# Fitting an antibody Fv to a DarA C-terminal domain protein

The site on this target, a Defence against restriction A (DarA) C-terminal domain-containing protein from Lachnospiraceae, mixes charged and greasy side chains across strands and loops. A binder must cover the nonpolar surface while giving partners to the charges it takes out of water.

Target sequence: MKLYKYYTLRRPPAPGAIPMEGIFHVRDFNGCKLCKRIMNTAWGLALYTRRLEPEEIRQYELAYGGKVEEAR

Starting antibody Fv: VH: EVQLVESGGGLVQPGGSLRLSCAASGFTFSSYEIHWVRQAPGKGLEWVASIWVGSGDTYYADSVKGRFTISADTSKNTAYLQMNSLRAEDTAVYYCARALGVDLVTGFAYWGQGTLVTVSS VL: DIQMTQSPSSLSASVGDRVTITCRASQSILFGLAWYQQKPGKAPKLLIYSASTLQSGVPSRFSGSRSGTDFTLTISSLQPEDFATYYCQQYLRYPYTFGQGTKVEIK

Predicted starting complex, target first:
């Protein structure tokens, strides 16, 4: 299954802080962490079964983190 | 092939210190998280600590916070668990583990064989 | 913290039986749940991840399902090699937590 990763830039990944349509999994970093991959701080990540619309990314203050590497 | 090999376990008195090693091979070490999970004799599994090797970010269980330090040396492809102020309840087999992918989507797919730490007078 | 409550703590069953083990999360973890098998003296082995995805090399008699915060591991036809202790684990957020385990004994 192809999953799309987004980092939450302002707040923990929870209902109300992220879009819920197509949500598969979240990771909460238990606080704001520096994430070198996006050169920004992040509170967590969310994985979706779809790419988010640009307007969703902007509205929810997310950063695209790429596709999730599936186990082989 | 992905391999994780723990070492450094042994017998230590309460209040003592011990450093465990997790030698990693078969993958790009700096891209992954390494986790320590312990199991007291006859008991269940308990997550202890995690390190994001690339960023150096660390996380600890409350039961070990302030006493244990997880670290990694990318030049040696090895993670460490420095255990200070050891208590009898720290007696356990210590495993290091890794997920299938860099994002921990899969739970822990790779485990070492474990190393036994016994804290006893 | 997210508590994982696993039941039963132990069970005995015959070869060929359908076995069901349940795990309940104290709050939503979406699909961030794994199931492990552990035999005496060995490291845990990942069976199921993302609640229902079978790990490579795991027999198809193992399956996982989710209903809200309730998770189920099913062995459709128990085999002698399935004698083990089974653990669920959430990996949504720190601290990562395991259920207390279910020991499956073969009659």
């Amino acid at each position: 299954m192809k999953l799309y990763k987004y980092y939450t830039l302002r707040r923990p990944p929870a209902p109300g802080a992220i879009p819920m349509e197509g949500i598969f999994h979240v990771r909460d970093f238990n606080g704001c962490k520096l994430c070198k991959r996006i050169m920004n701080t992040a509170w967590g990540l969310a994985l979706y079964t779809r790419r988010l619309e640009p307007e969703e990314i902007r509205q929810y203050e997310l950063a695209y983190g790429g596709k999730v590497e599936e186990a082989r | 092939e992905v391999q994780l090999v723990e070492s450094g376990g042994g017998l230590v008195q309460p209040g003592g210190s011990l450093r465990l090693s997790c030698a990693a091979s078969g993958f790009t070490f700096s891209s992954y998280e390494i986790h320590w999970v312990r199991q007291a004799p006859g008991k269940g599994l308990e997550w202890v600590a995690s390190i994001w090797v690339g960023s150096g970010d660390t996380y600890y269980a409350d039961s070990v916070k302030g006493r244990f330090t997880i670290s990694a040396d990318t030049s040696k492809n090895t993670a460490y668990l420095q255990m200070n102020s050891l208590r009898a309840e720290d007696t356990a087999v210590y495993y290091c583990a890794r997920a299938l992918g860099v994002d921990l989507v899969t739970g822990f797919a790779y485990w070492g064989q474990g190393t036994l730490v016994t804290v006893s007078s | 913290d997210i508590q994982m409550t696993q039941s039963p703590s132990s069970l005995s069953a015959s070869v060929g039986d359908r076995v069901t083990i349940t795990c309940r999360a104290s709050q939503s973890i979406l699909f961030g749940l794994a199931w492990y098998q552990q035999k005496p003296g060995k490291a845990p082995k990942l069976l199921i991840y993302s609640a229902s995805t079978l790990q490579s090399g795991v027999p198809s008699r193992f399956s996982g399902s989710r209903s809200g915060t309730d998770f189920t591991l099913t062995i459709s036809s128990l085999q002698p090699e399935d004698f083990a202790t089974y653990y669920c684990q959430q990996y949504l957020r720190y601290p990562y937590t395991f259920g207390q385990g279910t020991k499956v004994e073969i009659k």

No binding measurements enter this account; every structure and outcome is a computed prediction. Residues are numbered sequentially along each chain, not by an antibody scheme. At each step a script makes one or more replacements in the parent, the best design so far.

## The heavy-chain loops and the charged contacts

Step 1 is heavy-chain Leu104Tyr, in CDR-H3, where the leucine lies against the target's Arg27. After this replacement, the predicted affinity is lower. The variant has no reliable pose, so we can only suspect that the larger ring fits poorly in these surroundings.

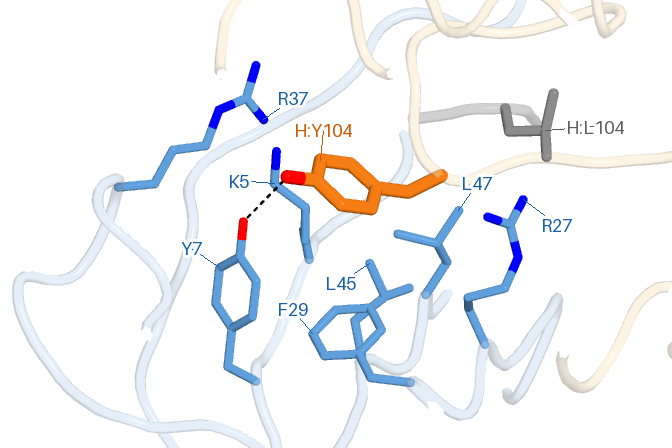
Heavy-chain Leu104Tyr near the target's Arg27 and Leu45, with the old side chain gray, the new one orange and target residues blue. In every panel, a dashed line is a polar contact in that particular model; the discussion ignores those that don't recur across predictions.

Step 2 combines heavy-chain Tyr59Lys/Asp103Arg with light-chain Tyr96Ser. Tyr59 grazes the target's Phe29 and Lys33, Asp103 forms a salt bridge with its Lys5, and Tyr96 hydrogen-bonds to its Arg27. Compared with the parent, the variant shows a large loss of predicted affinity. No dependable pose emerges. Two new positive charges near target lysines could be repulsive, and serine is probably too short to reach the arginine, but these effects cannot be separated.

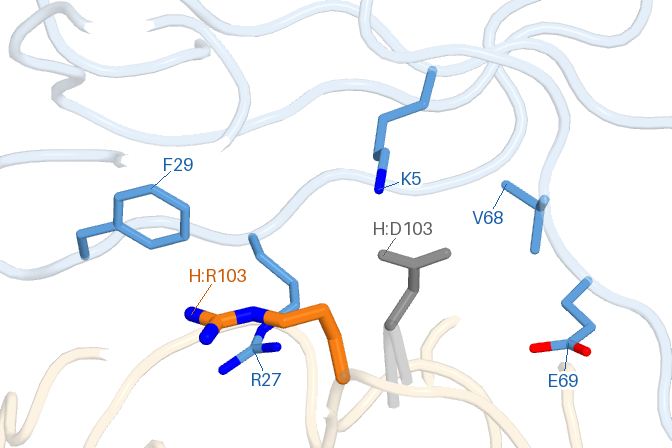
Heavy-chain Asp103Arg near the target's Lys5, with the variant laid onto the earlier design's pose.

## The strand around the target's Phe24 and His25

Step 3 is light-chain Phe31Ile, in CDR-L1, where the phenylalanine only brushes the target's Ile23 and Phe24. Predicted binding improves, and this variant becomes the parent. The isoleucine packs against both residues and His25, and the pose shifts. Heavy-chain Asp57 gains a salt bridge and Tyr59 a hydrogen bond to the target's Lys33, while heavy-chain Leu104 meets its His25. A compact, branched side chain probably lets the whole Fv settle better.

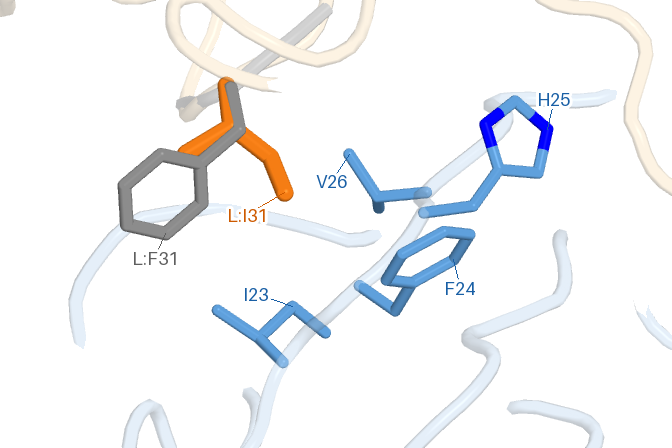
Light-chain Phe31Ile beside the target's Ile23, Phe24 and His25, with the old binder laid onto the new pose.

Step 4 tries heavy-chain Leu104Tyr in this new parent, whose leucine contacts the target's Leu3, Phe24, His25, Leu47 and Glu70. With the replacement, predicted affinity slips. The tyrosine merely skims the target's His25, Arg27 and Leu45. Heavy-chain Tyr59 gains packing on the target's Lys33, but light-chain Thr53 loses its Phe24 contact. In this setting the ring seems unable to use the leucine's niche.

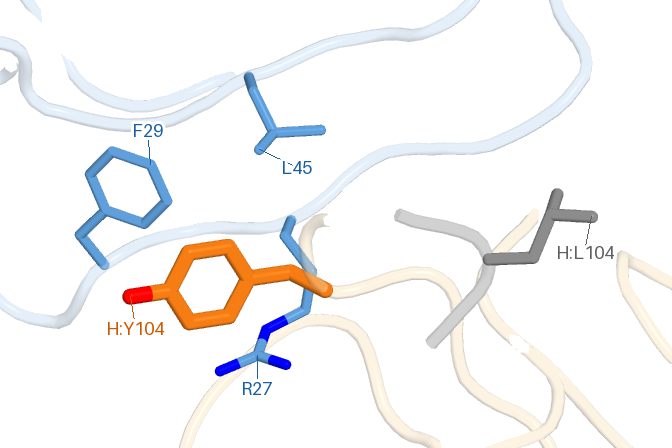
Heavy-chain Leu104Tyr near the target's Arg27, Phe29 and Leu45, with the old binder laid onto the new pose.

Step 5 is heavy-chain Ala99Asn, at a CDR-H3 position with no steady target contact. Edited this way, the binder is expected to bind less strongly. The asparagine makes no steady contact either, yet heavy-chain Asp103 leaves the target's Val68, and both heavy-chain Leu104 and light-chain Thr53 leave its Phe24. The larger, polar side chain may disturb the loop's shape from behind.

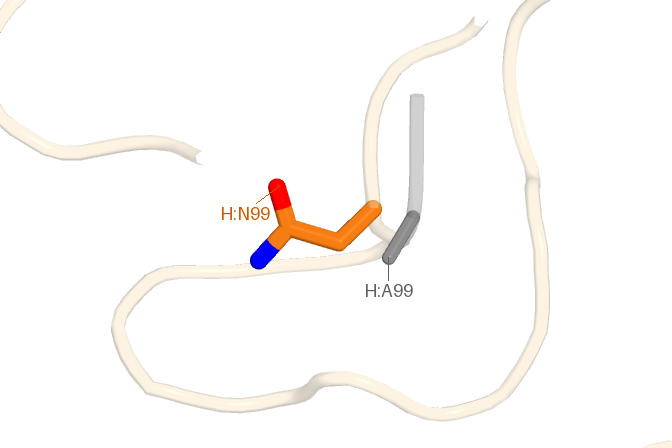
Heavy-chain Ala99Asn, with no target residue close enough to draw.

## CDR-L3 and the target's Val26 to Asn30

Step 6 is light-chain Tyr94Trp. The tyrosine packs on the target's Arg27 and Asn30, hydrogen-bonds to the former and makes a backbone hydrogen bond to the latter. Afterward, predicted affinity is about the same, and the parent stays. Tryptophan keeps the packing and the backbone bond but loses the bond to the arginine. Its broader ring may make up the difference.

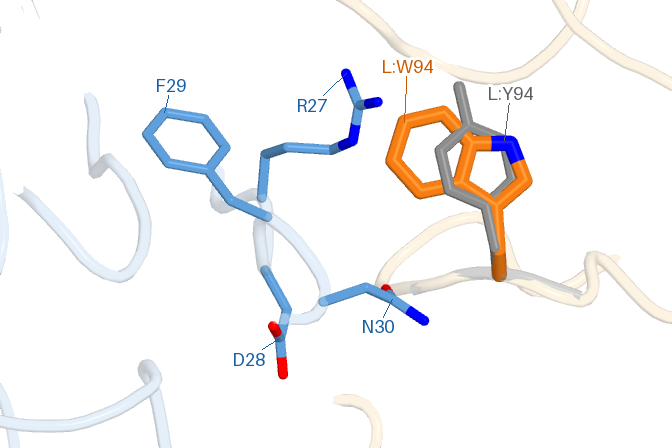
Light-chain Tyr94Trp beside the target's Arg27 and Asn30.

Step 7 is light-chain Leu92Arg. The leucine lies along the target's Val26, Arg27 and Asp28, sharing a backbone-to-backbone hydrogen bond with the aspartate. Relative to the parent, the variant shows a steep loss of predicted affinity. Its pose is uncertain. Despite the nearby acid, a long, charged side chain probably sits badly against the valine and may unsettle the backbone pairing.

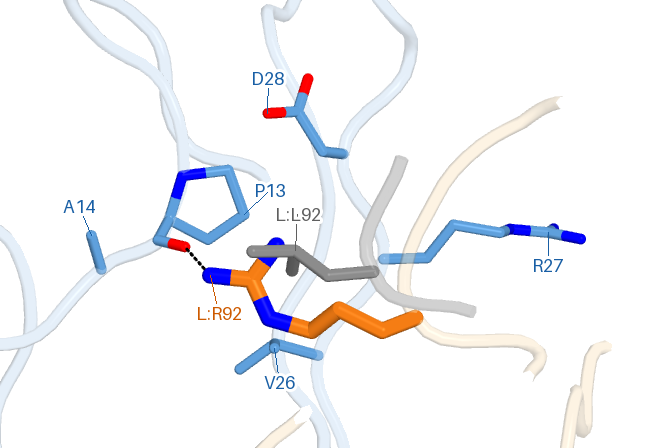
Light-chain Leu92Arg near the target's Val26, Arg27 and Asp28.

## Around the target's Lys5, Phe24 and Arg27

Step 8 is heavy-chain Asp103Glu. The aspartate packs on the target's Lys5 and Val68, forms a salt bridge with the lysine, and makes a backbone hydrogen bond to His25. Predicted binding deteriorates sharply, and the model cannot place the variant with confidence. Since the charge is unchanged, the likely trouble is geometry: one extra methylene can carry a carboxylate past its partner.

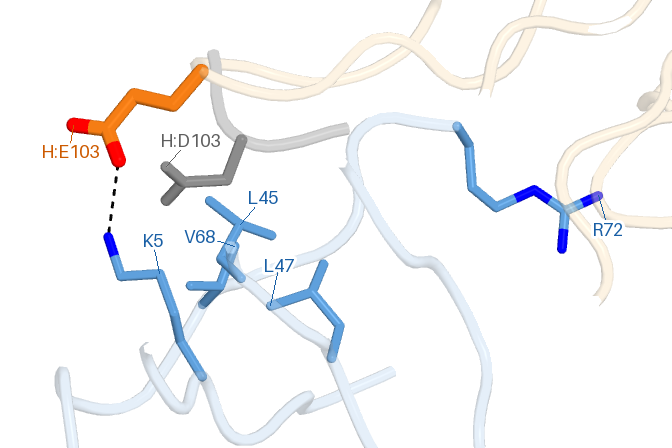
Heavy-chain Asp103Glu near the target's Lys5 and Val68.

Step 9 is light-chain Tyr49His, at a framework position that rests against the target's Phe24. Where histidine is introduced, computed affinity falls a long way. No trustworthy pose remains. The smaller, more polar ring presumably covers the phenylalanine less well, a reminder that framework residues can belong to the interface.

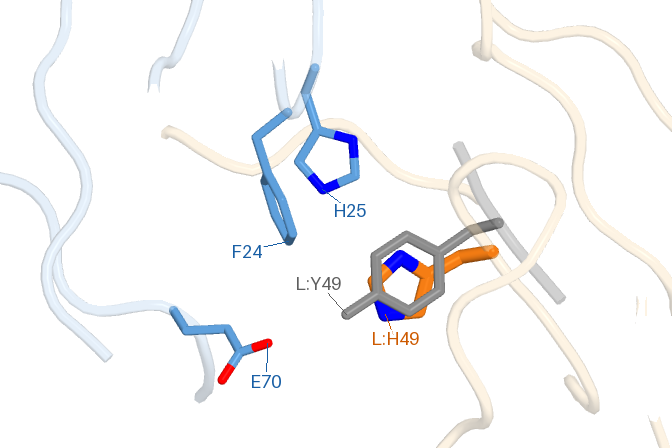
Light-chain Tyr49His near the target's Phe24 and His25.

Step 10 joins heavy-chain Glu33Gln/Tyr59Gln with light-chain Tyr96Phe. Glu33 forms a salt bridge and Tyr96 a hydrogen bond with the target's Arg27, while Tyr59 hydrogen-bonds to its Lys33. So edited, the binder is predicted to bind far less strongly. It has no settled pose. Taking both a countercharge and a hydroxyl from the arginine is a plausible cause, though no replacement is tested alone.

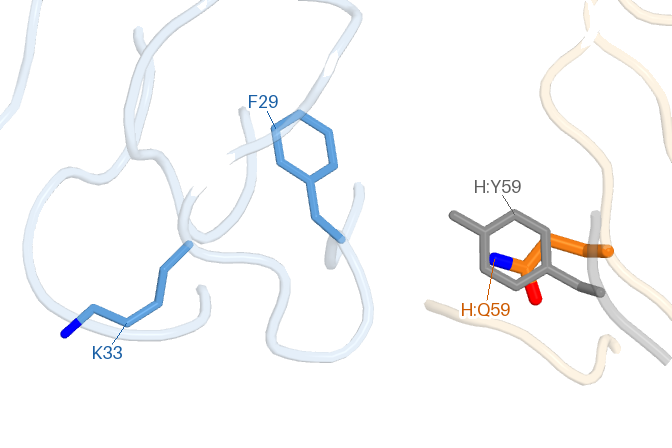
Heavy-chain Tyr59Gln near the target's Phe29 and Lys33.

Step 11 combines heavy-chain Thr106His with light-chain Tyr94Asp/Tyr96Glu. The threonine packs on the target's His25, both tyrosines hydrogen-bond to its Arg27, and Tyr94 also holds its Asn30. After these replacements, predicted affinity is much lower. The pose is unresolved. Acids near an arginine look attractive, but they give up aromatic surface and may repel each other; the bulkier histidine could also contribute.

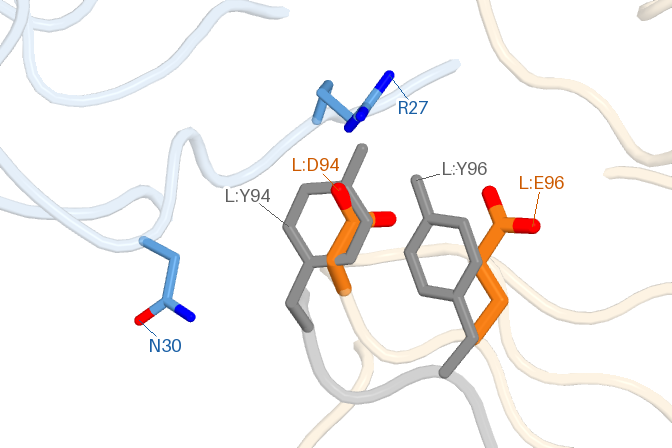
Light-chain Tyr94Asp/Tyr96Glu near the target's Arg27 and Asn30.

Step 12 is heavy-chain Asp103Ser, replacing the salt-bridge partner of the target's Lys5. Against the parent, this binder shows a large loss of computed affinity, with no credible pose. Serine is short but uncharged, whereas glutamate is charged but longer. Together they suggest that the position needs both aspartate's charge and its reach.

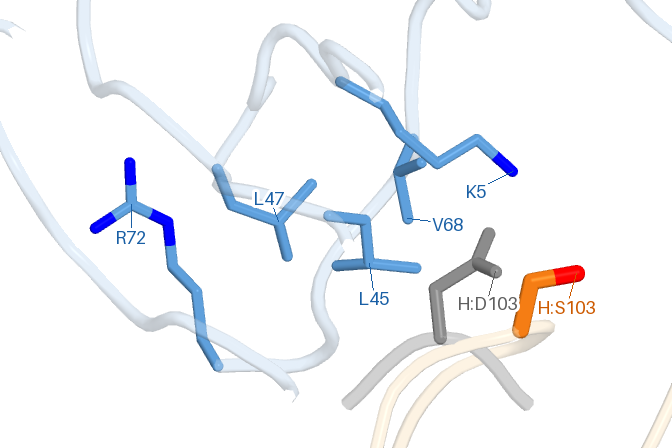
Heavy-chain Asp103Ser near the target's Lys5 and Val68.

## Where the two chains meet over the target's His25

Step 13 combines heavy-chain Leu104Tyr with light-chain Gly32Ala/Tyr91Asp. Leu104 occupies its niche by the target's Phe24, His25 and Leu47, Gly32 grazes its Val26, and Tyr91 packs on its His25. Predicted binding improves, and all three replacements pass into the new parent.

Heavy-chain Tyr104 now packs on the target's Phe24, His25, Leu47 and Val68. Light-chain Ala32 still only grazes the target's Val26, and Asp91 lightly touches its His25, Val26 and Arg27. Light-chain Arg93 gains packing on the target's Asn30, while heavy-chain Trp52, heavy-chain Asp103 and light-chain Thr53 lose packing on its Phe29, Val68 and Phe24, respectively. Since Leu104Tyr alone is unfavorable, removing the light-chain ring may make room for the heavy-chain one, but the credit belongs to the set.

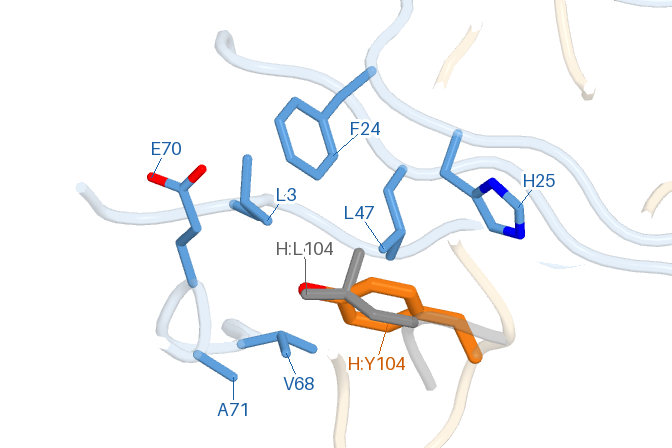
Heavy-chain Leu104Tyr among the target's Phe24, His25, Leu47 and Val68.

## The edges of the interface

Step 14 is heavy-chain Leu100Ser, where the leucine lies against the target's Ala71. With serine here, predicted affinity is roughly preserved, and the parent is retained. The serine hardly reaches the alanine, which suggests that this small nonpolar contact contributes little.

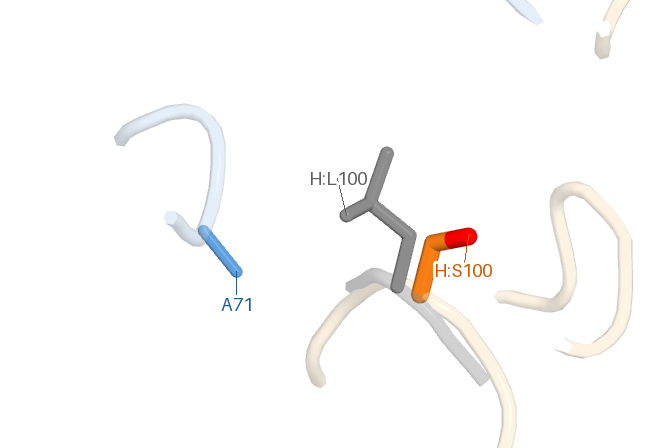
Heavy-chain Leu100Ser beside the target's Ala71.

Step 15 returns to light-chain Tyr94Trp, with the tyrosine still engaging the target's Arg27 and Asn30. Edited this way, the binder is expected to bind more strongly, and it becomes the parent. Tryptophan keeps the packing and backbone bond to the asparagine but no longer contacts the arginine. These contacts do not explain the gain. As the same replacement is neutral in step 6, its value appears to depend on the changes from step 13.

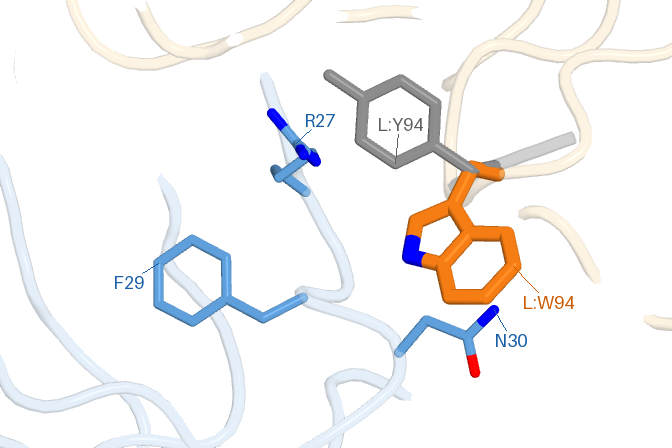
Light-chain Tyr94Trp near the target's Arg27, Phe29 and Asn30.

Step 16 is heavy-chain Asp57Ile, in CDR-H2, where the aspartate forms a salt bridge with the target's Lys33. After the replacement, predicted affinity is lower. Isoleucine only brushes the lysine, although heavy-chain Trp52 now packs against it. Nonpolar contact apparently does not repay the lost charge pair.

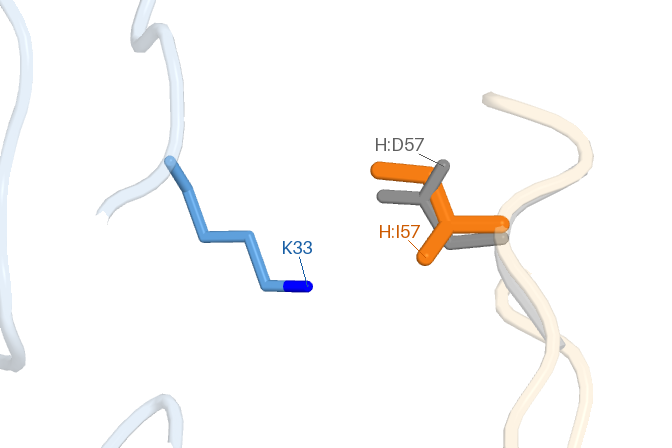
Heavy-chain Asp57Ile beside the target's Lys33.

## CDR-H3 and CDR-L1 along the central strand

Step 17 is heavy-chain Val105Phe, where the valine lightly touches the target's His25 and Arg27. Compared with the parent, the variant shows a severe loss of predicted affinity. It cannot be positioned reliably. Light contact need not mean spare room, and a phenyl ring probably crowds this part of the loop.

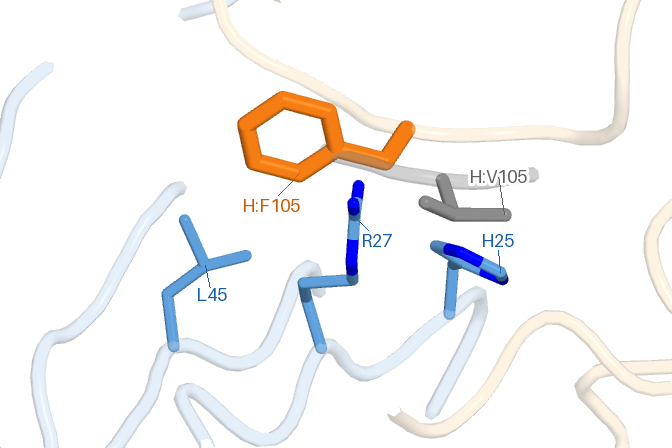
Heavy-chain Val105Phe near the target's His25, Arg27 and Leu45.

Step 18 combines heavy-chain Val105Ile/Tyr110Glu with light-chain Ile31Leu. Val105 skims the target's His25 and Arg27, Tyr110 grazes its Arg72, and Ile31 packs on its Ile23 and Phe24. Predicted binding deteriorates. Heavy-chain Ile105 reaches the target's Leu47, but Glu110 finds no steady partner. Light-chain Leu31 adds contact with the target's His25, while light-chain Ser28 and Leu30 lose its Pro15 and Pro13, respectively. CDR-L1 may be displaced, though no single replacement can be blamed.

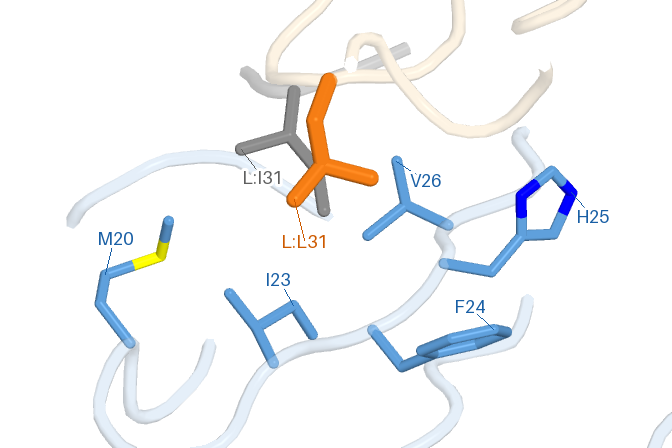
Light-chain Ile31Leu beside the target's Ile23, Phe24 and His25.

## What the target asks of a binder

The best design is the parent from step 15, carrying heavy-chain Leu104Tyr and light-chain Phe31Ile/Gly32Ala/Tyr91Asp/Tyr94Trp. Its predicted binding is far better than that of the starting Fv, and its interface is modelled with confidence. In this model heavy-chain Tyr104 rests on the target's Arg27 and Leu45, so its exact seat varies between designs.

Its sequence is: VH: EVQLVESGGGLVQPGGSLRLSCAASGFTFSSYEIHWVRQAPGKGLEWVASIWVGSGDTYYADSVKGRFTISADTSKNTAYLQMNSLRAEDTAVYYCARALGVDYVTGFAYWGQGTLVTVSS VL: DIQMTQSPSSLSASVGDRVTITCRASQSILIALAWYQQKPGKAPKLLIYSASTLQSGVPSRFSGSRSGTDFTLTISSLQPEDFATYYCQQDLRWPYTFGQGTKVEIK

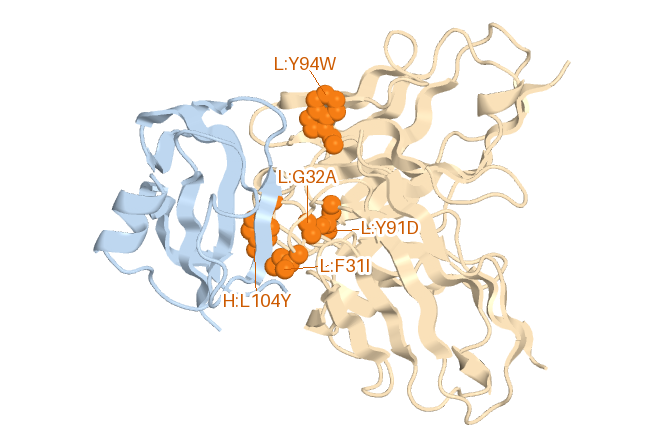
The whole final complex, with the target pale blue, the binder pale orange and side chains that differ from the start as orange spheres.

The predictions favor well-placed partners for the target's positive charges: heavy-chain Asp103 for Lys5, and heavy-chain Asp57, accompanied by Tyr59, for Lys33. They also favor keeping heavy-chain Glu33 and light-chain Tyr96 on the target's Arg27, although these are only tested in combinations.

Along the target's central strand, they favor nonpolar cover from the light chain: Ile31 on Ile23 and Phe24, Tyr49 on Phe24, and Leu92 on Val26, with its backbone bonded to Asp28. Light-chain position 94 suits a large aromatic against the target's Asn30. Tyrosine at heavy-chain 104 is favored only in company with light-chain Ala32 and Asp91, while heavy-chain 100 tolerates serine.

The changes to avoid, by these predictions, are altering the length or charge of heavy-chain Asp103, removing the acid at heavy-chain 57, adding bulk at heavy-chain 99 or 105, and putting arginine at light-chain 92 or histidine at light-chain 49.